The target is a cupin type-2 domain-containing protein from Eubacteriales.

Target sequence, whose residues carry no prefix below: MLNRAKEQKTDIIEHLRGGEGTVIRKTLLAPGDSFGKFKMCAVLTLEPGCTIGEHAHMPDAEFCWLLEGELVIADGGAEHTVYPGDAWICGGGDSHYTKNCSDKNAVFLAIVTE

Starting antibody Fv, with heavy (H:) and light (L:) chains each numbered sequentially: VH: QVQLVQSGAEVKKPGASVKVSCKASGYNFATSVISWVRQAPGQGLEWMGVIYGSSTPTYAQKLQGRVTMTTDTSTSTAYMELRSLRSDDTAVYYCARQNRGAMDVWGQGTTVTVSS VL: DIQMTQSPSSLSASVGDRVTITCRASEDVEKDLSWYQQKPGKAPKLLIYAASYLQTGVPSRFSGSGSGTDFTLTISSLQPEDFATYYCQQSYSRKTFGQGTKLEIK

All structures and binding outcomes here are computer predictions, not measurements.

Problem: Does H:V33->R make the starting design stickier in the model?

Solution: No, it is predicted to be far less sticky. In CDR-H1, H:V33 rests against E54 and Y97, whereas the arginine design finds no reliable pose. Despite the nearby acid, a long, charged side chain probably does not fit.

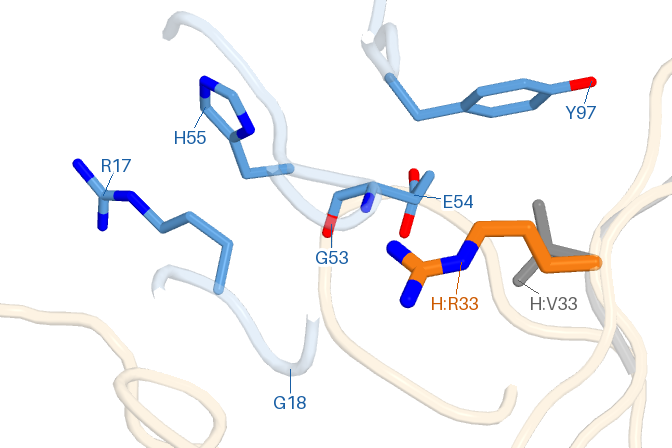
H:V33->R overlaid on the earlier pose near E54 and Y97, with the old side chain gray, the new one orange and target residues blue. Throughout, dashed lines are the polar contacts of just the one model drawn; only those that persist from model to model count as bonds in the text.

Problem: What is the best estimate of how H:T58->L affects binding?

Solution: It weakens binding greatly, by this estimate. In CDR-H2, H:T58 hydrogen-bonds to E20 and to the backbone of G19 and E20. Leucine has no hydroxyl to offer this loop, which may explain why no convincing complex emerges.

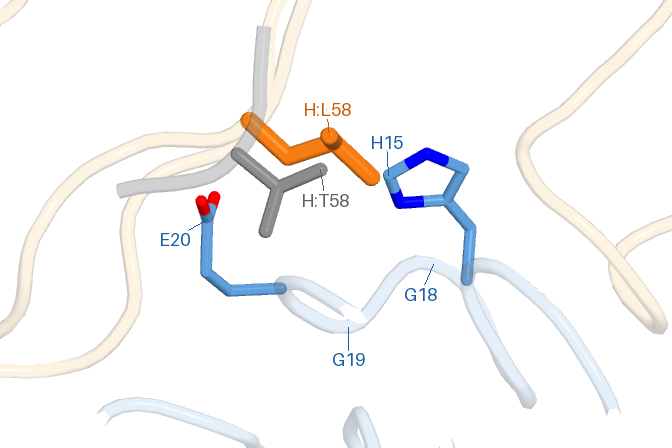
H:T58->L beside H15, G18, G19 and E20.

Problem: Is the H:G101->Y design predicted to bind worse than the incumbent, the best design so far?

Solution: Yes, far worse. The backbone of H:G101 in CDR-H3 hydrogen-bonds to E54, and with tyrosine the binder cannot be placed confidently. That close approach may leave no room for a ring.

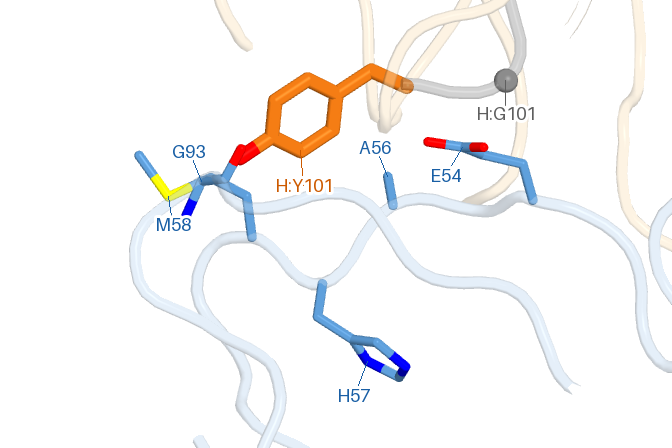
H:G101->Y near E54, A56 and M58.

Problem: Does H:T31->V + H:S54->G + H:N99->Q make the modelled binder stickier?

Solution: No, it is predicted to be about equally sticky, so the incumbent stays. In CDR-H1, valine keeps threonine's contacts with G77 and A78 but loses A74, E79 and Y97. H:54 has no lasting contact either way, and H:99 still only grazes E54 and S95. Individual effects could be small or could cancel.

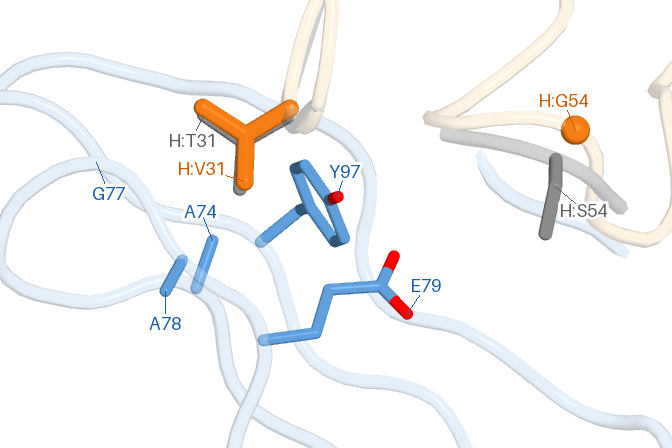
H:T31->V and H:S54->G with A74, G77, A78, E79 and Y97.

Problem: Is H:T58->I expected to strengthen, weaken or preserve binding?

Solution: The estimate is a large weakening, with no dependable pose. Isoleucine retains threonine's branching but, like leucine, cannot make its side-chain hydrogen bonds at the G19–E20 loop. Together the two designs suggest that the hydroxyl matters, though added bulk may also hurt.

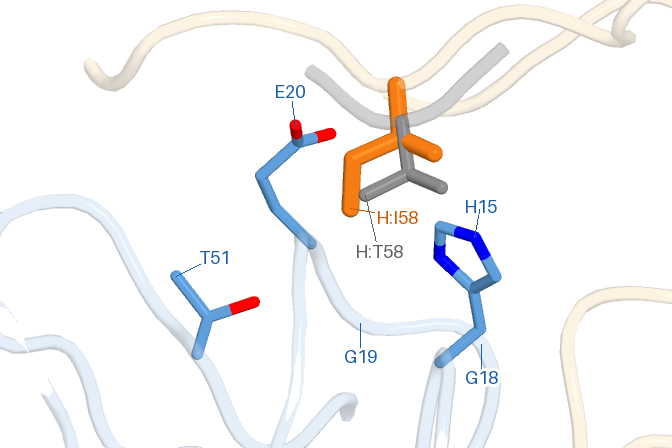
H:T58->I near G19, E20 and T51.

Problem: Is the H:Y52->H design a worse binder than the incumbent in the model?

Solution: No, it is predicted to be better and becomes the incumbent. This CDR-H2 position keeps its packing against G53, E54 and Y97. It trades a hydrogen bond to the G18 backbone for one to the E54 backbone, and its own backbone now bonds to K99. The smaller polar ring seems to fit more closely.

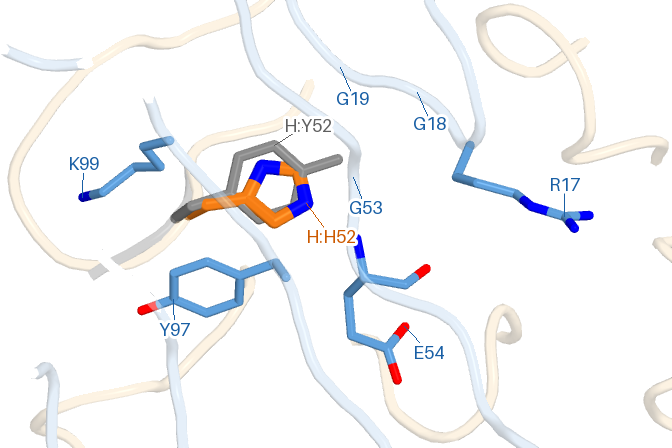
H:Y52->H among G18, G53, E54, Y97 and K99.

Problem: Does H:G53->L make the binder stickier, as computed?

Solution: No, far less sticky by prediction. H:G53 only skims E79 and Y97, yet leucine leaves the pose uncertain. Glycine may be needed for the shape of CDR-H2 or for clearance.

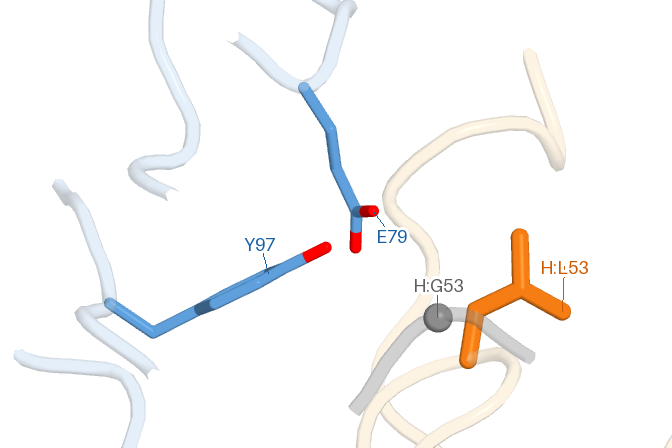
H:G53->L near E79 and Y97.

Problem: What is the estimated effect of L:S91->A on binding?

Solution: It strengthens binding, by this estimate, and is carried forward. Both side chains make only marginal contact with R17 and G18. Nearby in CDR-L3, however, L:S93 gains a backbone-to-backbone hydrogen bond with G18 while L:R94 loses one with H15. The benefit is probably indirect, through how the loop settles.

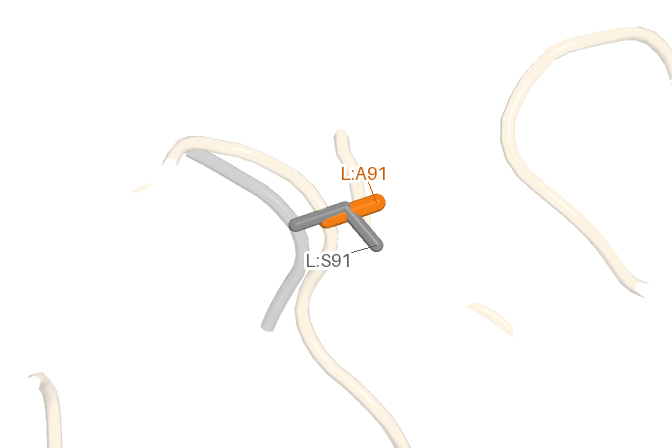
L:S91->A, with no target residue close enough to draw.

Problem: Is the L:D32->Y design expected to bind worse than the incumbent?

Solution: Yes, much worse. In CDR-L1, L:D32 lies against R17 and forms a salt bridge with it, while the tyrosine design has no trustworthy pose. An aromatic ring can stack on arginine, but here it apparently cannot replace a compact negative charge.

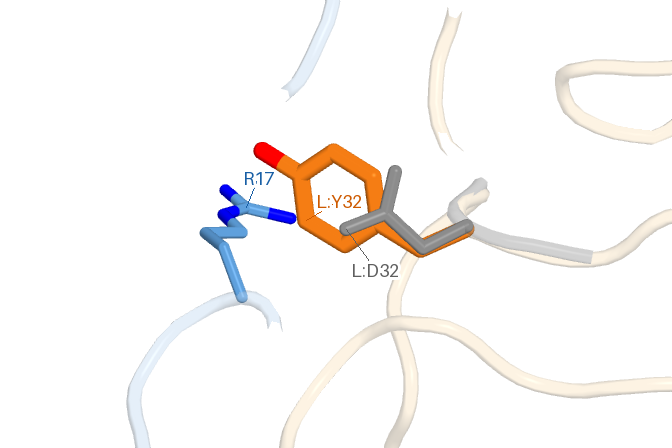
L:D32->Y overlaid on the earlier pose beside R17.

Problem: Does L:Y53->R increase predicted stickiness?

Solution: No, it comes out about equally sticky and is not adopted. Arginine preserves this CDR-L2 position's packing on M58 and adds a hydrogen bond to that residue's backbone. H:R100 gains a bond to S95, but H:Q98 loses its bond to the E54 backbone and L:Y49 leaves M58. Gains and losses plausibly balance.

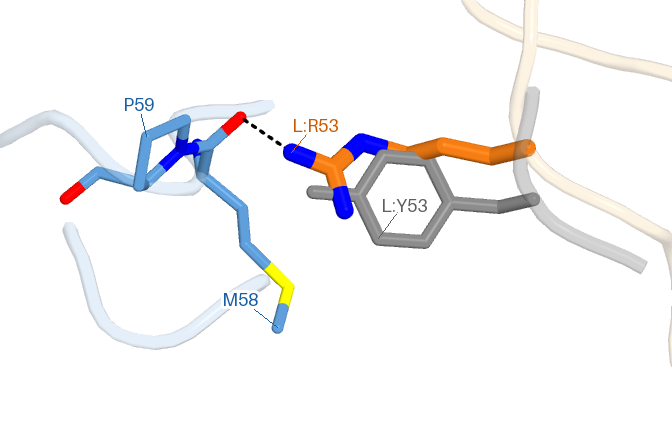
L:Y53->R beside M58 and P59.

Problem: Should H:P57->R strengthen, weaken or preserve binding, according to the model?

Solution: It weakens binding, by this estimate. Either residue scarcely reaches E20, so no salt bridge appears. Contacts shift elsewhere: H:T58 and L:R94 gain some, while H:T31 leaves E79, H:H52 loses its K99 bond and L:D32 loses packing on R17. Proline may help hold CDR-H2 in shape.

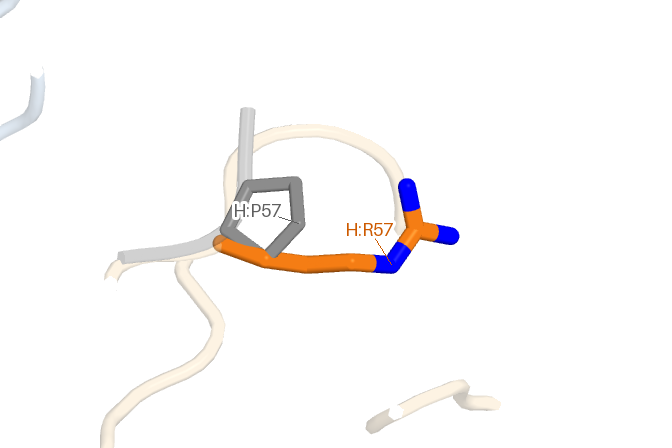
H:P57->R, with no target residue within drawing range.

Problem: Does the L:S93->G design fall below the incumbent in predicted binding?

Solution: No, it is computed to bind better and takes over. The backbone bond to G18 survives, and L:R94 loses a hydrogen bond to H15. The contacts do not explain the gain, although glycine may let CDR-L3 meet G18 with less strain.

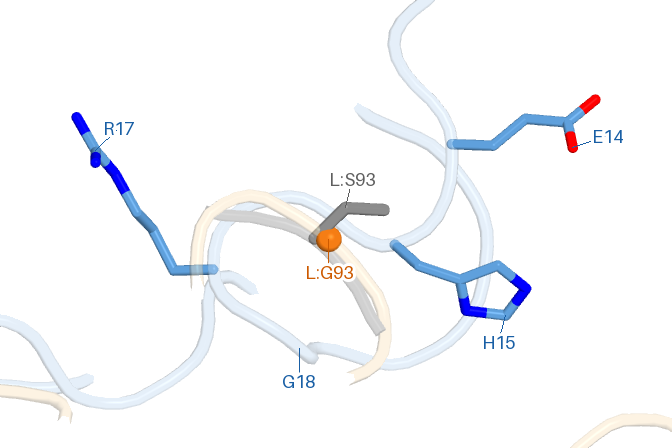
L:S93->G near E14, H15, R17 and G18.

Problem: Does H:T56->S + H:M103->L + L:Y92->F make the modelled binder stickier?

Solution: Yes, it is predicted to be stickier, and all three substitutions are kept. H:56 in CDR-H2 shifts its packing from E20 and T51 to K99, while H:103 in CDR-H3 has no sustained target contact before or after. L:F92 retains tyrosine's packing on L16 and R17 and its backbone bond to R17, so that hydroxyl looks dispensable. No single substitution can be credited.

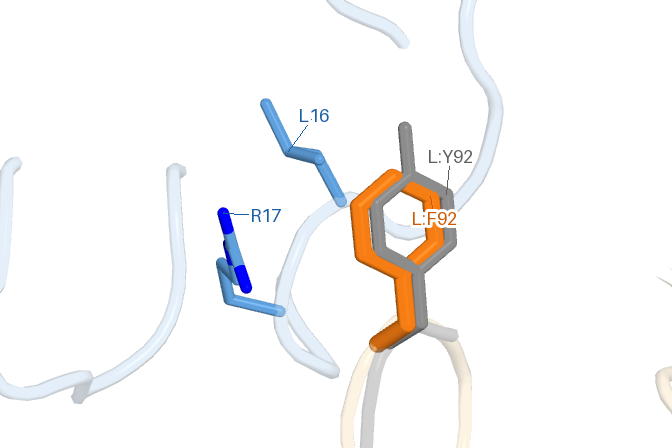
L:Y92->F against L16 and R17.

Problem: What is the best estimate for binding after H:S54->P?

Solution: Binding is preserved, by this estimate, and the incumbent stands. Serine brushes K99, whereas proline leans on E79. This CDR-H2 position seems tolerant, and the new contact brings no clear benefit.

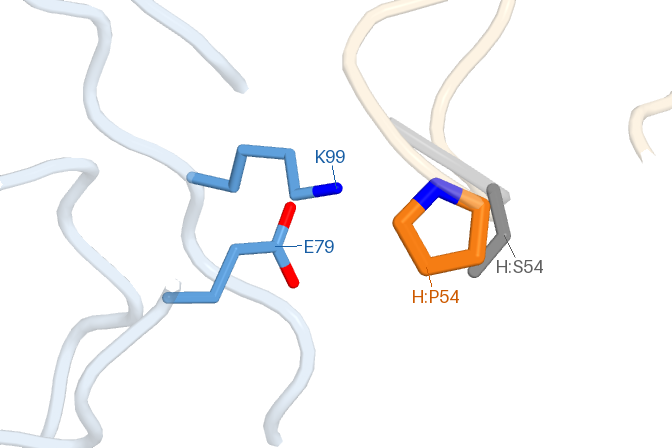
H:S54->P near E79 and K99.

Problem: Is the H:T58->I + L:Y49->W + L:F92->Y design predicted to bind worse than the incumbent?

Solution: Yes, far worse. H:I58 still packs on G19 and E20 but loses threonine's hydrogen bonds. Framework residue L:49 goes from packing on M58 to glancing contact with A56 and M58. L:Y92 keeps phenylalanine's contacts, and L:R94 regains its H15 bond. H:T58->I is the likeliest cause, given its earlier result alone, though tryptophan may contribute.

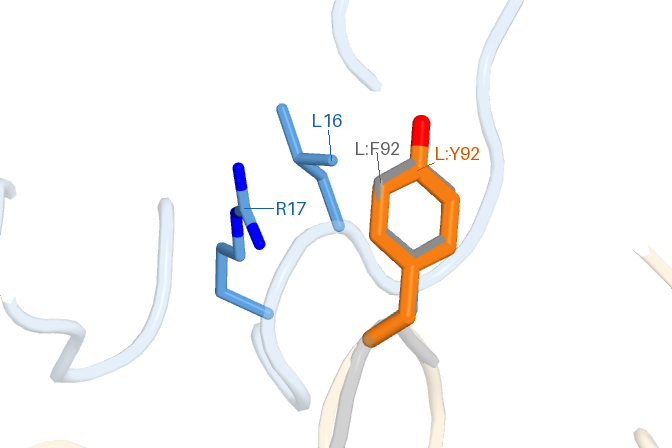
L:F92->Y against L16 and R17.

Problem: Does H:T31->K make the binder stickier in the model?

Solution: No, it is predicted to be less sticky. Lysine keeps the contacts with A74, G77 and A78, loses Y97 and forms no salt bridge with E79. Since the earlier valine design also lost Y97 without an overall cost, length or charge is the more likely problem.

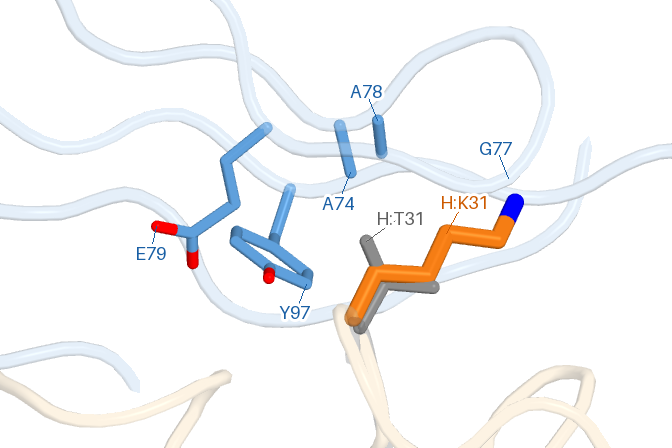
H:T31->K near A74, G77, A78, E79 and Y97.

Problem: Is L:Y49->F + L:F92->A + L:G93->V expected to strengthen, weaken or preserve binding?

Solution: It weakens binding greatly, by this estimate. L:F49 still rests on M58. L:A92 keeps the backbone bond to R17 but gives up the ring's packing on L16 and R17. L:V93 touches H15 and loses the G18 bond, while L:R94 recovers a bond to H15. The two CDR-L3 losses are plausible causes, but neither is isolated.

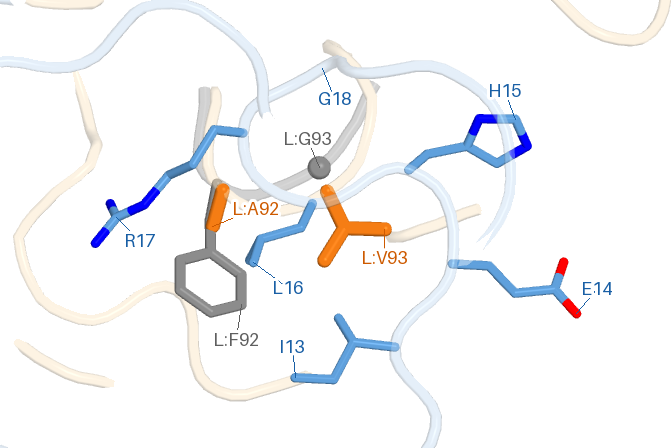
L:F92->A and L:G93->V near H15, L16, R17 and G18.

Problem: Is the L:R94->Y design a worse predicted binder than the incumbent?

Solution: Yes, it is worse. Tyrosine keeps this CDR-L3 position's packing on H15 and even adds a hydrogen bond to it, so the contacts do not account for the loss. Arginine's charge or flexibility may matter.

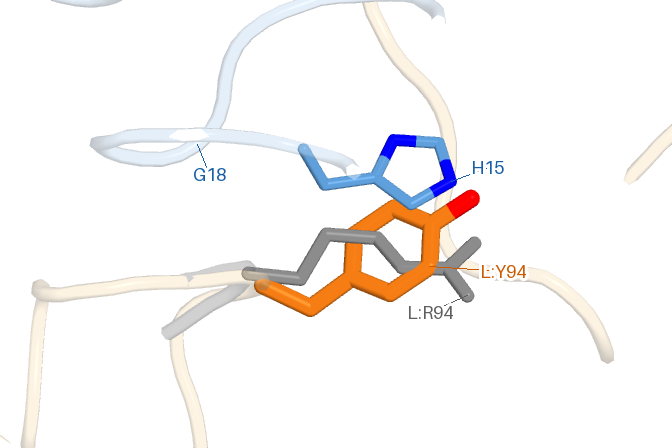
L:R94->Y beside H15 and G18.

The best design overall carries H:Y52->H + H:T56->S + H:M103->L + L:S91->A + L:Y92->F + L:S93->G. It is predicted to bind far better than the starting design, with a confidently modelled interface.

Final sequence: VH: QVQLVQSGAEVKKPGASVKVSCKASGYNFATSVISWVRQAPGQGLEWMGVIHGSSSPTYAQKLQGRVTMTTDTSTSTAYMELRSLRSDDTAVYYCARQNRGALDVWGQGTTVTVSS VL: DIQMTQSPSSLSASVGDRVTITCRASEDVEKDLSWYQQKPGKAPKLLIYAASYLQTGVPSRFSGSGSGTDFTLTISSLQPEDFATYYCQQAFGRKTFGQGTKLEIK

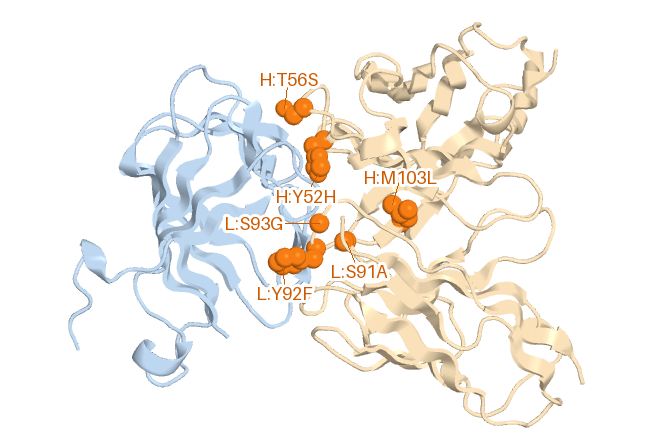
The final complex, with the target pale blue, the binder pale orange and side chains that differ from the start shown as orange spheres.

Along the target's H15–E20 loop, the predictions favor precise polar partners and compact residues. The acids L:E30 and L:D32 pair with R17, and threonine at H:58 hydrogen-bonds to G19 and E20. A ring at L:92 covers L16 and R17, alanine at L:91 and glycine at L:93 accompany a backbone bond to G18, and arginine at L:94 rests on H15.

Around E54 and Y97, the predictions favor a small valine at H:33, histidine at H:52, and glycines at H:53 and H:101, with H:Q98 and H:R100 also hydrogen-bonding to E54. A short side chain at H:31 suits the A74–A78 patch, serines at H:55 and H:56 meet K99, and tyrosines at L:49 and L:53 flank M58, though arginine serves about equally well at L:53.

The predictions argue against bulk at the two heavy-chain glycines, long basic residues at H:31, H:33 or H:57, leucine or isoleucine at H:58, and tyrosine at L:32 or L:94. They also show that an extra contact need not improve a design, and that a smaller side chain often can.